Researcher: The target is the NIF system FeS cluster assembly NifU N-terminal domain-containing protein from Salinisphaera sp. Q1T1-3: MTGRSPVMAHFLAPAHARCDVDSDQWHADAVIETPGADARGRLFLRVDDQGRLTAAFAAYGPPVVIAVLDGLCARVSGQTVASAQSLMPNDIEQAFCLSATQRYAAVMAIDVLAKALSNLGR

The starting design is a 70-residue minibinder: MKEFETGGFKIEVDEDEKFIIVRIFYKGNESRMKVDKKDKSKLRKLYEMLVGNFELPKEIQEFLEKALKQ

Folding the sequences together gives this model.
Amino acid sequence: MTGRSPVMAHFLAPAHARCDVDSDQWHADAVIETPGADARGRLFLRVDDQGRLTAAFAAYGPPVVIAVLDGLCARVSGQTVASAQSLMPNDIEQAFCLSATQRYAAVMAIDVLAKALSNLGR
Amino acid sequence: MKEFETGGFKIEVDEDEKFIIVRIFYKGNESRMKVDKKDKSKLRKLYEMLVGNFELPKEIQEFLEKALKQ
Repeated sequence: MTGRSPVMAHFLAPAHARCDVDSDQWHADAVIETPGADARGRLFLRVDDQGRLTAAFAAYGPPVVIAVLDGLCARVSGQTVASAQSLMPNDIEQAFCLSATQRYAAVMAIDVLAKALSNLGR
Repeated sequence: MKEFETGGFKIEVDEDEKFIIVRIFYKGNESRMKVDKKDKSKLRKLYEMLVGNFELPKEIQEFLEKALKQ
């Protein structure tokens, strides 16, 4: 038995976290805030010559926000833009077993993804 | 206010009149948890998360245990 929820696993080992926001490798980024949760997330995207995404993030907020953004990046990396556009908040909610009070983090994640994807095109 | 480092995390524990505030910094991210001292259910969950995932200095552990007892 693992002993850890998906939220805690991603929070304690965020593989897609970045602290260097000025790197020129990224093709698009976006920011989303949820002031009522004291939460902010920034998502960075790059597209390779095969049309596949690489994603990373920087955030502050409750542990669930960091965990969900890391999980979003893991799911999006290696995907096409079209595939990434099909992700819905419920996919995140189910993958992380989010409670009702945590559901906002899935909405934040999908909203920031949609925003960053739109910035890739122009 | 108290702070310590463990396993690459920097953890700050603070209090004001109403709240206990924990900030966890890791890989450029900051996580904040703010718990009303009167909400003992949430305070116990915060305590259990911290002791279950981090090696807390004795001083910090005793501070949190004292807050749970009142």

How does it sit?

Modeller: Every structure and binding effect here is a computed prediction, not a measurement. The binder's fourth strand pairs with the target strand carrying Ala59 and Gly61, and binder Arg32 forms a salt bridge with target Asp38. Binder Phe9, Ile24, Met49, Asn53 and Phe54 cover the target's helical Met8, Phe11 and Leu12.

Researcher: Taking the best design so far as the reference, how does p.Phe9Val rank?

Modeller: Below it, by prediction. Phe9, in the second strand, rests against target Leu12. Valine may be too short to reach, though the design has no reliable pose to confirm that.

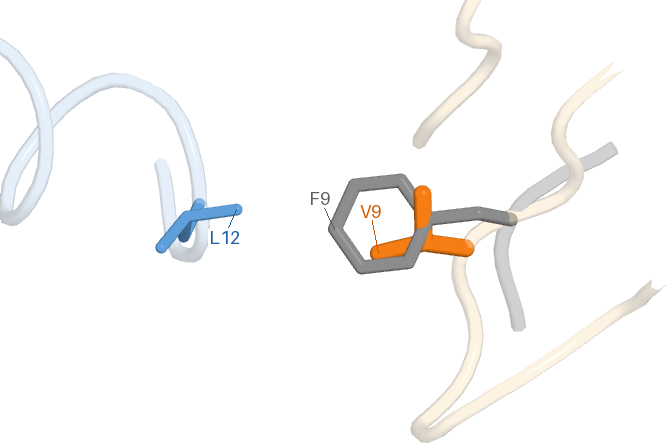
The p.Phe9Val mutation beside target Leu12, with the old side chain gray, the new one orange and target residues blue. Dashes in these pictures mark polar contacts in a single prediction; the description keeps to bonds found in a majority of the models.

Researcher: Is p.Asn29Ala/p.Met33Ile predicted to be an improvement?

Modeller: Yes, and it becomes the reference. In the pairing strand, Ala29 gives up a hydrogen bond to target Ala59 but adds contact with target Phe57, while Ile33 adds target Phe11. Binder Gly28 gains backbone bonds to target Arg18 and Ala59. Better nonpolar packing may explain it, though neither mutation is tested alone.

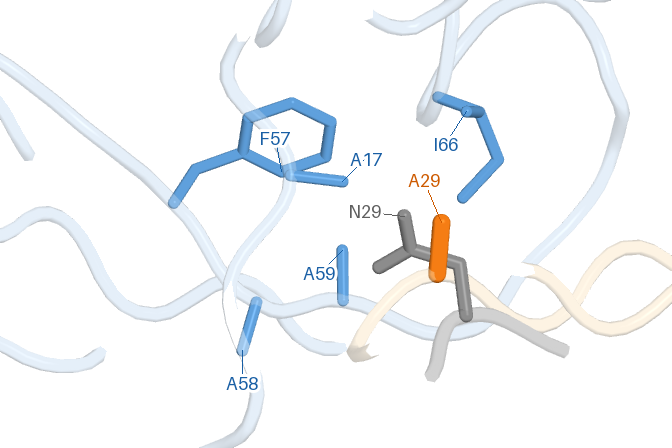
The p.Asn29Ala mutation among target Phe57, Ala59 and Ile66.

Researcher: Would you expect p.Phe9Leu/p.Met33Ile's successor, p.Phe9Leu/p.Ile33Arg, to bind less well?

Modeller: Yes, much weaker binding is expected, with no dependable pose. Phe9 only grazes the target in the reference, whereas Ile33 lies against target Phe11 and Pro63, a nonpolar patch that plausibly disfavors charge.

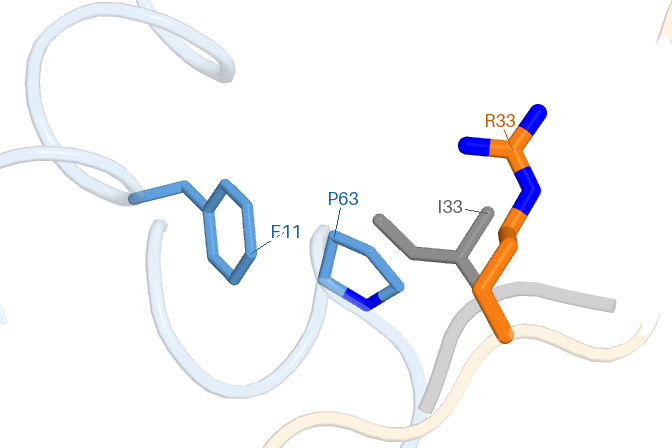
The p.Ile33Arg mutation near target Phe11 and Pro63.

Researcher: Is p.Ala29Trp a gain-of-affinity mutation?

Modeller: No, predicted affinity falls. Tryptophan reaches additional target residues, Phe11, Pro14 and Ala59, but the adjoining binder loop loses its hold on target Ala17 and Arg18. The bulky ring seems to displace it.

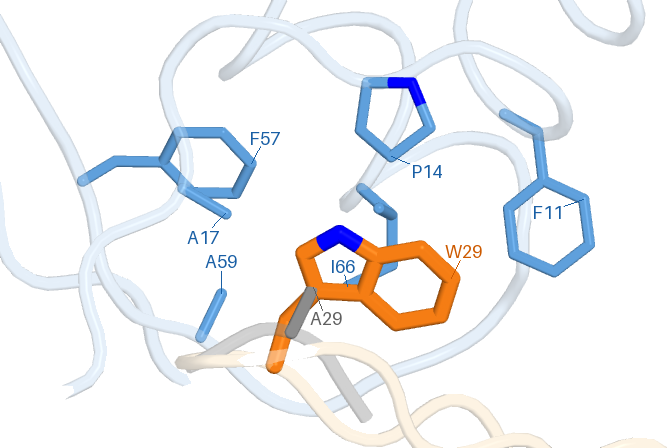
The p.Ala29Trp mutation among target Phe11, Pro14, Phe57 and Ile66.

Researcher: Where does p.Glu5Lys/p.Tyr26Thr/p.Lys40Pro rank?

Modeller: Below the reference in the predictions. Binder positions 5 and 40 make no lasting target contact. Thr26, in the third strand, still meets target Pro14, but the loop after it loses target Arg18. The smaller side chain or the proline in the helix could be responsible.

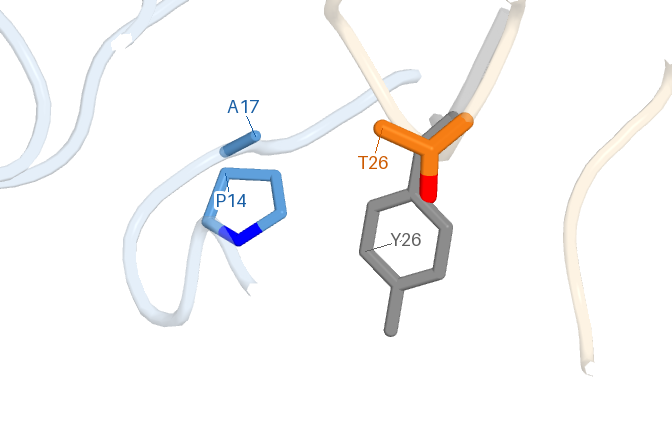
The p.Tyr26Thr mutation beside target Pro14 and Ala17.

Researcher: Does p.Arg32Ser/p.Asn53Leu improve on the reference?

Modeller: No, it is a predicted step backward. Ser32 loses the salt bridge to target Asp38 and the backbone bond to target Gly61. In the binder's helix, Leu53 touches target Leu12 but cannot make the hydrogen bond that the reference's Asn53 makes to target Arg4. Either loss could matter.

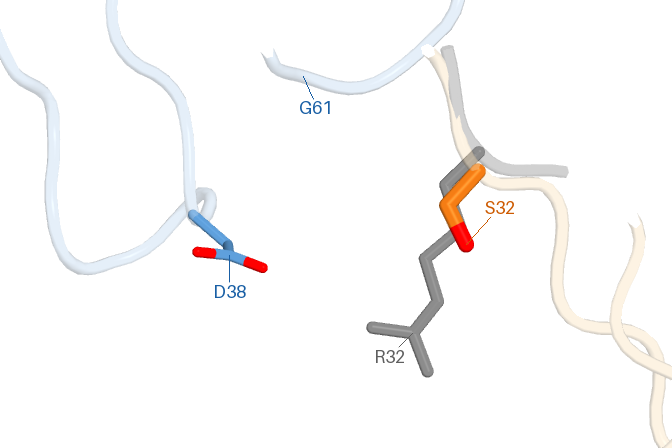
The p.Arg32Ser mutation near target Asp38 and Gly61.

Researcher: Should p.Gly28Ile/p.Glu30Lys bind less well?

Modeller: Yes, far less well by prediction. Both original residues bond to the target through their backbones, and Glu30 also lies against target Tyr60. Beta-branched isoleucine might strain the loop at 28, but without a credible pose the cause stays open.

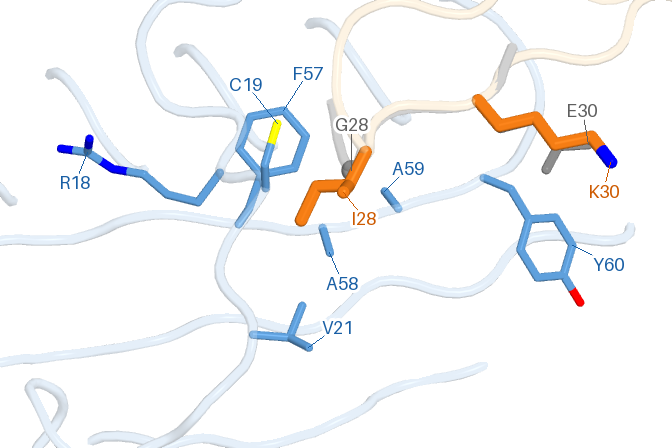
The p.Gly28Ile/p.Glu30Lys mutations near target Arg18, Ala59 and Tyr60.

Researcher: Does p.Phe9Arg gain affinity?

Modeller: Yes, computed affinity improves, and it is carried forward. Where phenylalanine only brushes target Leu12 and Pro14, arginine hydrogen-bonds to the Leu12 backbone, suggesting this spot suits a long donor. Binder Arg32 also gains bonds to the backbone of target Ala37 and Asp38.

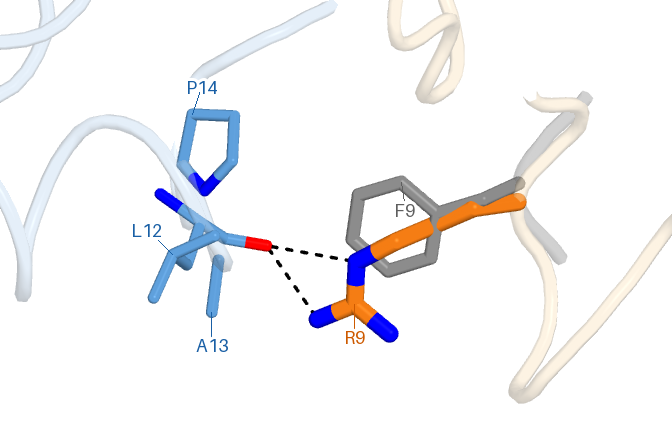
The p.Phe9Arg mutation beside target Leu12, Ala13 and Pro14.

Researcher: How should p.Ala29Val/p.Asn53Tyr be ranked?

Modeller: Far below the reference, as modelled. Val29 keeps alanine's contacts and adds target Ala17. Tyr53 leans on target Arg4 and Leu12 but loses the Arg4 hydrogen bond. That loss is a suspect, although it hardly explains so large a drop.

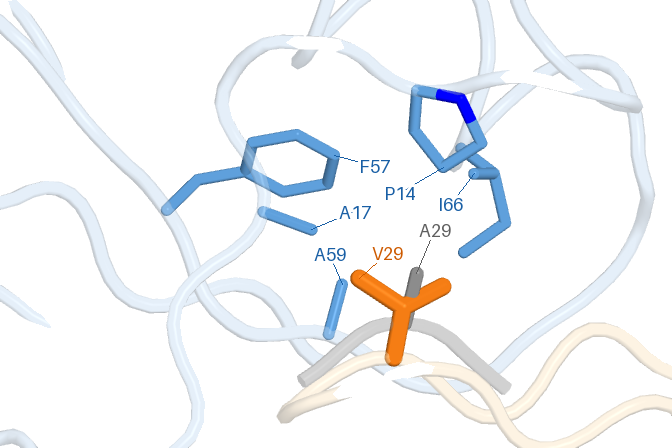
The p.Ala29Val mutation among target Ala17, Phe57 and Ile66.

Researcher: Is p.Gly28Tyr/p.Glu30Met an improvement?

Modeller: No, a large predicted setback. Met30 preserves glutamate's contacts. Tyr28 spreads over the target loop from Ala17 to Cys19, while binder Ala29 loses target Phe57 and Ile66. The ring may be levering its neighbor away.

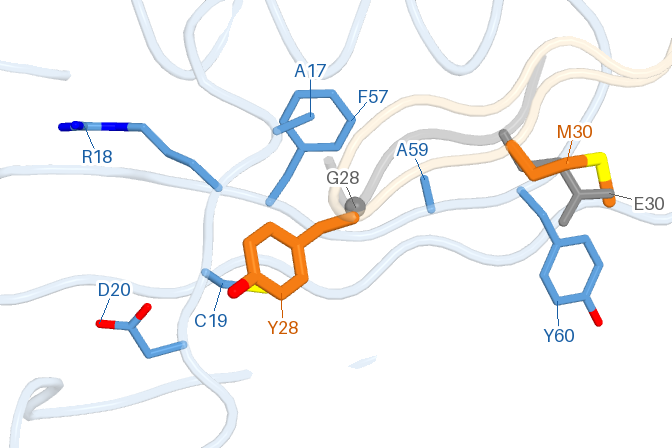
The p.Gly28Tyr/p.Glu30Met mutations near target Arg18, Cys19 and Tyr60.

Researcher: Would you anticipate weaker binding from p.Glu12Gln/p.Glu30Val?

Modeller: No, better binding is anticipated, making this the reference. Binder position 12, in the second strand, stays clear of the target. Val30 keeps the backbone bonds to target Ala59 and Gly61 and the contact with Tyr60. Unchanged contacts cannot explain the gain; valine's preference for strands or the removal of negative charge might.

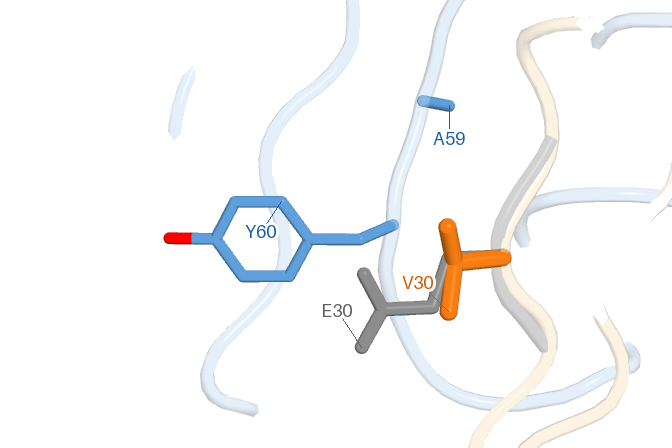
The p.Glu30Val mutation beside target Ala59 and Tyr60.

Researcher: Does p.Lys27Arg/p.Gly28Leu/p.Ala29Ile raise affinity?

Modeller: Yes, predicted affinity rises, and all three are kept. Arg27 adds hydrogen bonds to the backbone of target Ala15 and Ala17. Leu28 retains glycine's backbone bonds while covering target Arg18, Cys19, Asp20 and Ala58. Ile29 extends alanine's contacts to target Pro14, Ala17, Ala58 and Ala59. Together they appear to fill the space between the target's loop and strand, but their separate shares are unknown.

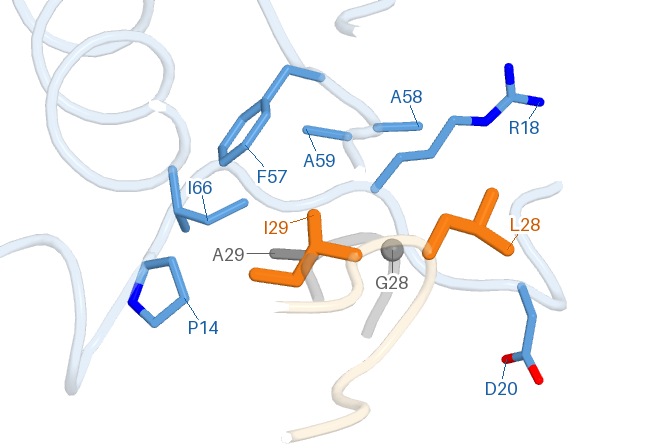
The p.Gly28Leu/p.Ala29Ile mutations among target Pro14, Arg18, Asp20, Phe57 and Ile66.

Researcher: Where would you place p.Tyr26Trp/p.Val30Met/p.Asn53Gln?

Modeller: Far below the reference, by prediction. Trp26 adds target Ala13 and Ala17, but binder Arg27 loses its bond to target Ala15, and Gln53 misses target Arg4. Met30 keeps valine's contacts. The lost hydrogen bonds may outweigh the extra packing.

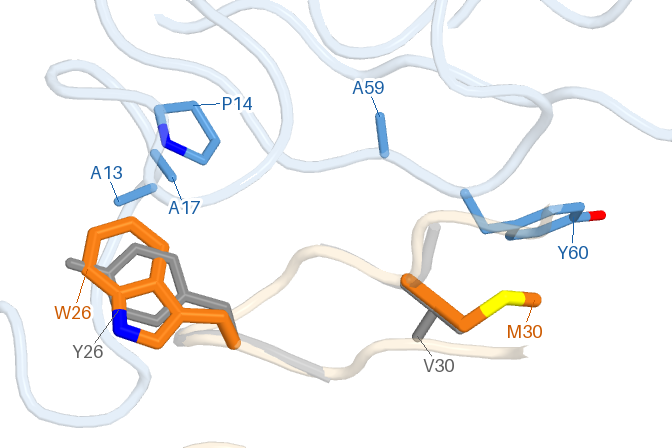
The p.Tyr26Trp/p.Val30Met mutations near target Pro14, Ala17 and Tyr60.

Researcher: Is p.Arg32Lys predicted to do better?

Modeller: No, roughly equal, so arginine stays. Lysine keeps the salt bridge to target Asp38 and the backbone bond to target Gly61. Arginine's extra bonds to the backbone of target Ala37 and Asp38 therefore seem dispensable.

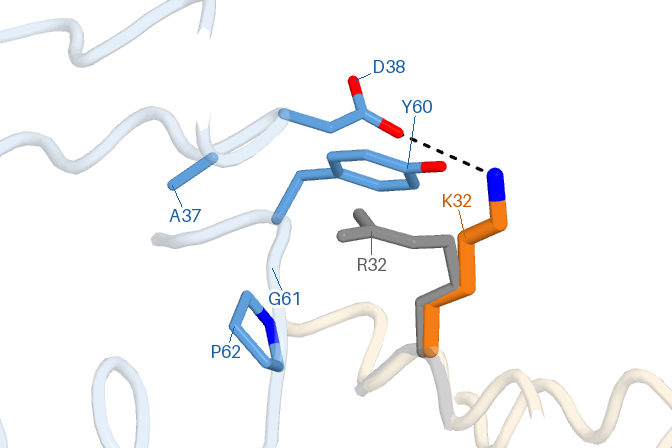
The p.Arg32Lys mutation near target Ala37, Asp38 and Tyr60.

Researcher: Should we expect p.Arg27Lys/p.Arg32Glu to bind less well?

Modeller: Yes, weaker binding is expected. Lys27 still lies along the target loop but lacks arginine's hydrogen bonds. Glu32 bonds to target Tyr60, yet replaces the salt bridge with a like charge near target Asp38. Both changes plausibly contribute.

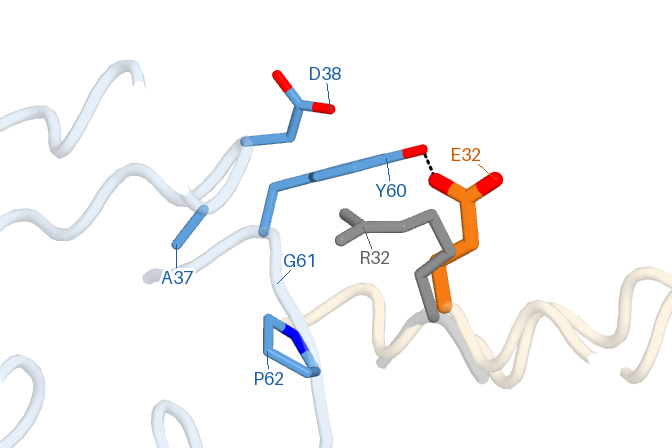
The p.Arg32Glu mutation near target Asp38 and Tyr60.

Researcher: Is there an affinity gain from p.Leu28Gly/p.Ile29Asn/p.Glu55Lys?

Modeller: No, computed affinity drops sharply. Gly28 scarcely reaches the target, Asn29 bonds to target Ala59 but leaves Pro14 and Ala17, and binder Arg27 loses much of its grip. Loop position 55 has no stable contact either way, so lost packing at 28 and 29 is the likelier cause.

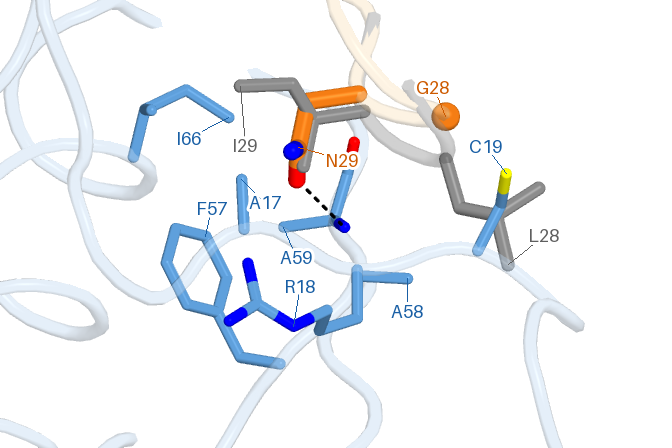
The p.Leu28Gly/p.Ile29Asn mutations near target Arg18, Phe57 and Ile66.

Researcher: How does p.Ile29Ala/p.Ser31His rank?

Modeller: Far below the reference in the predictions, with no trustworthy pose. Alanine offers less packing than isoleucine, but earlier references accommodate it. That casts suspicion on histidine, which may crowd the spot where Ser31 meets target Phe11.

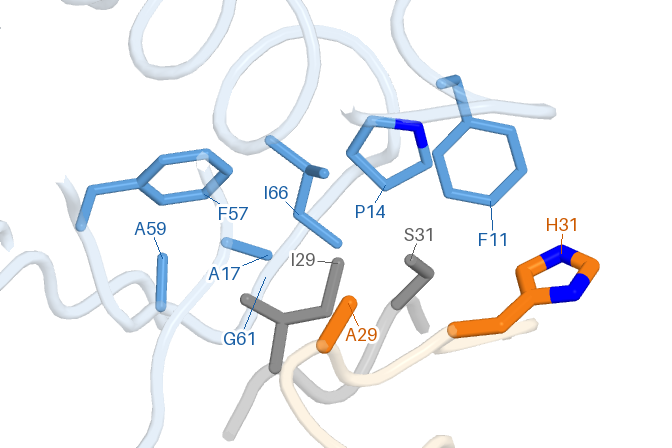
The p.Ile29Ala/p.Ser31His mutations near target Phe11, Phe57 and Gly61.

Researcher: Which design is best overall?

Modeller: The one carrying p.Phe9Arg/p.Glu12Gln/p.Lys27Arg/p.Gly28Leu/p.Asn29Ile/p.Glu30Val/p.Met33Ile. It has a confidently modelled interface and is predicted to bind far better than the start: MKEFETGGRKIQVDEDEKFIIVRIFYRLIVSRIKVDKKDKSKLRKLYEMLVGNFELPKEIQEFLEKALKQ

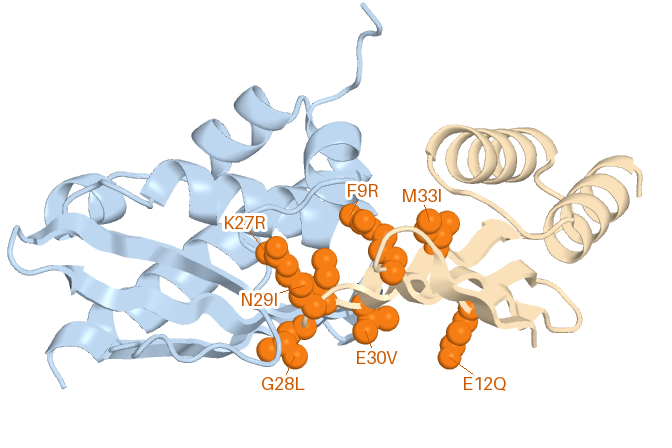
The final complex, with the target pale blue, the binder pale orange and side chains that differ from the start as orange spheres.

Researcher: What does this target want from a binder?

Modeller: The predictions favor backbone pairing with target Ala59 and Gly61, supported by aliphatic side chains: binder Leu28 against the target loop, Ile29 against Phe57 and Ile66, Val30 beside Tyr60, and Ile33 on Phe11 and Pro63. They favor arginine at binder positions 9 and 27 to bond to the target's backbone, a positive charge at 32 facing target Asp38, and Asn53 for target Arg4.

They disfavor tryptophan at binder position 29 and valine in place of Phe9. Evidence from combined mutations also argues against stripping the packing at 28 and 29, tyrosine or isoleucine at 28, methionine at 30, histidine at 31, glutamate at 32, arginine at 33, and replacing Tyr26 or Asn53.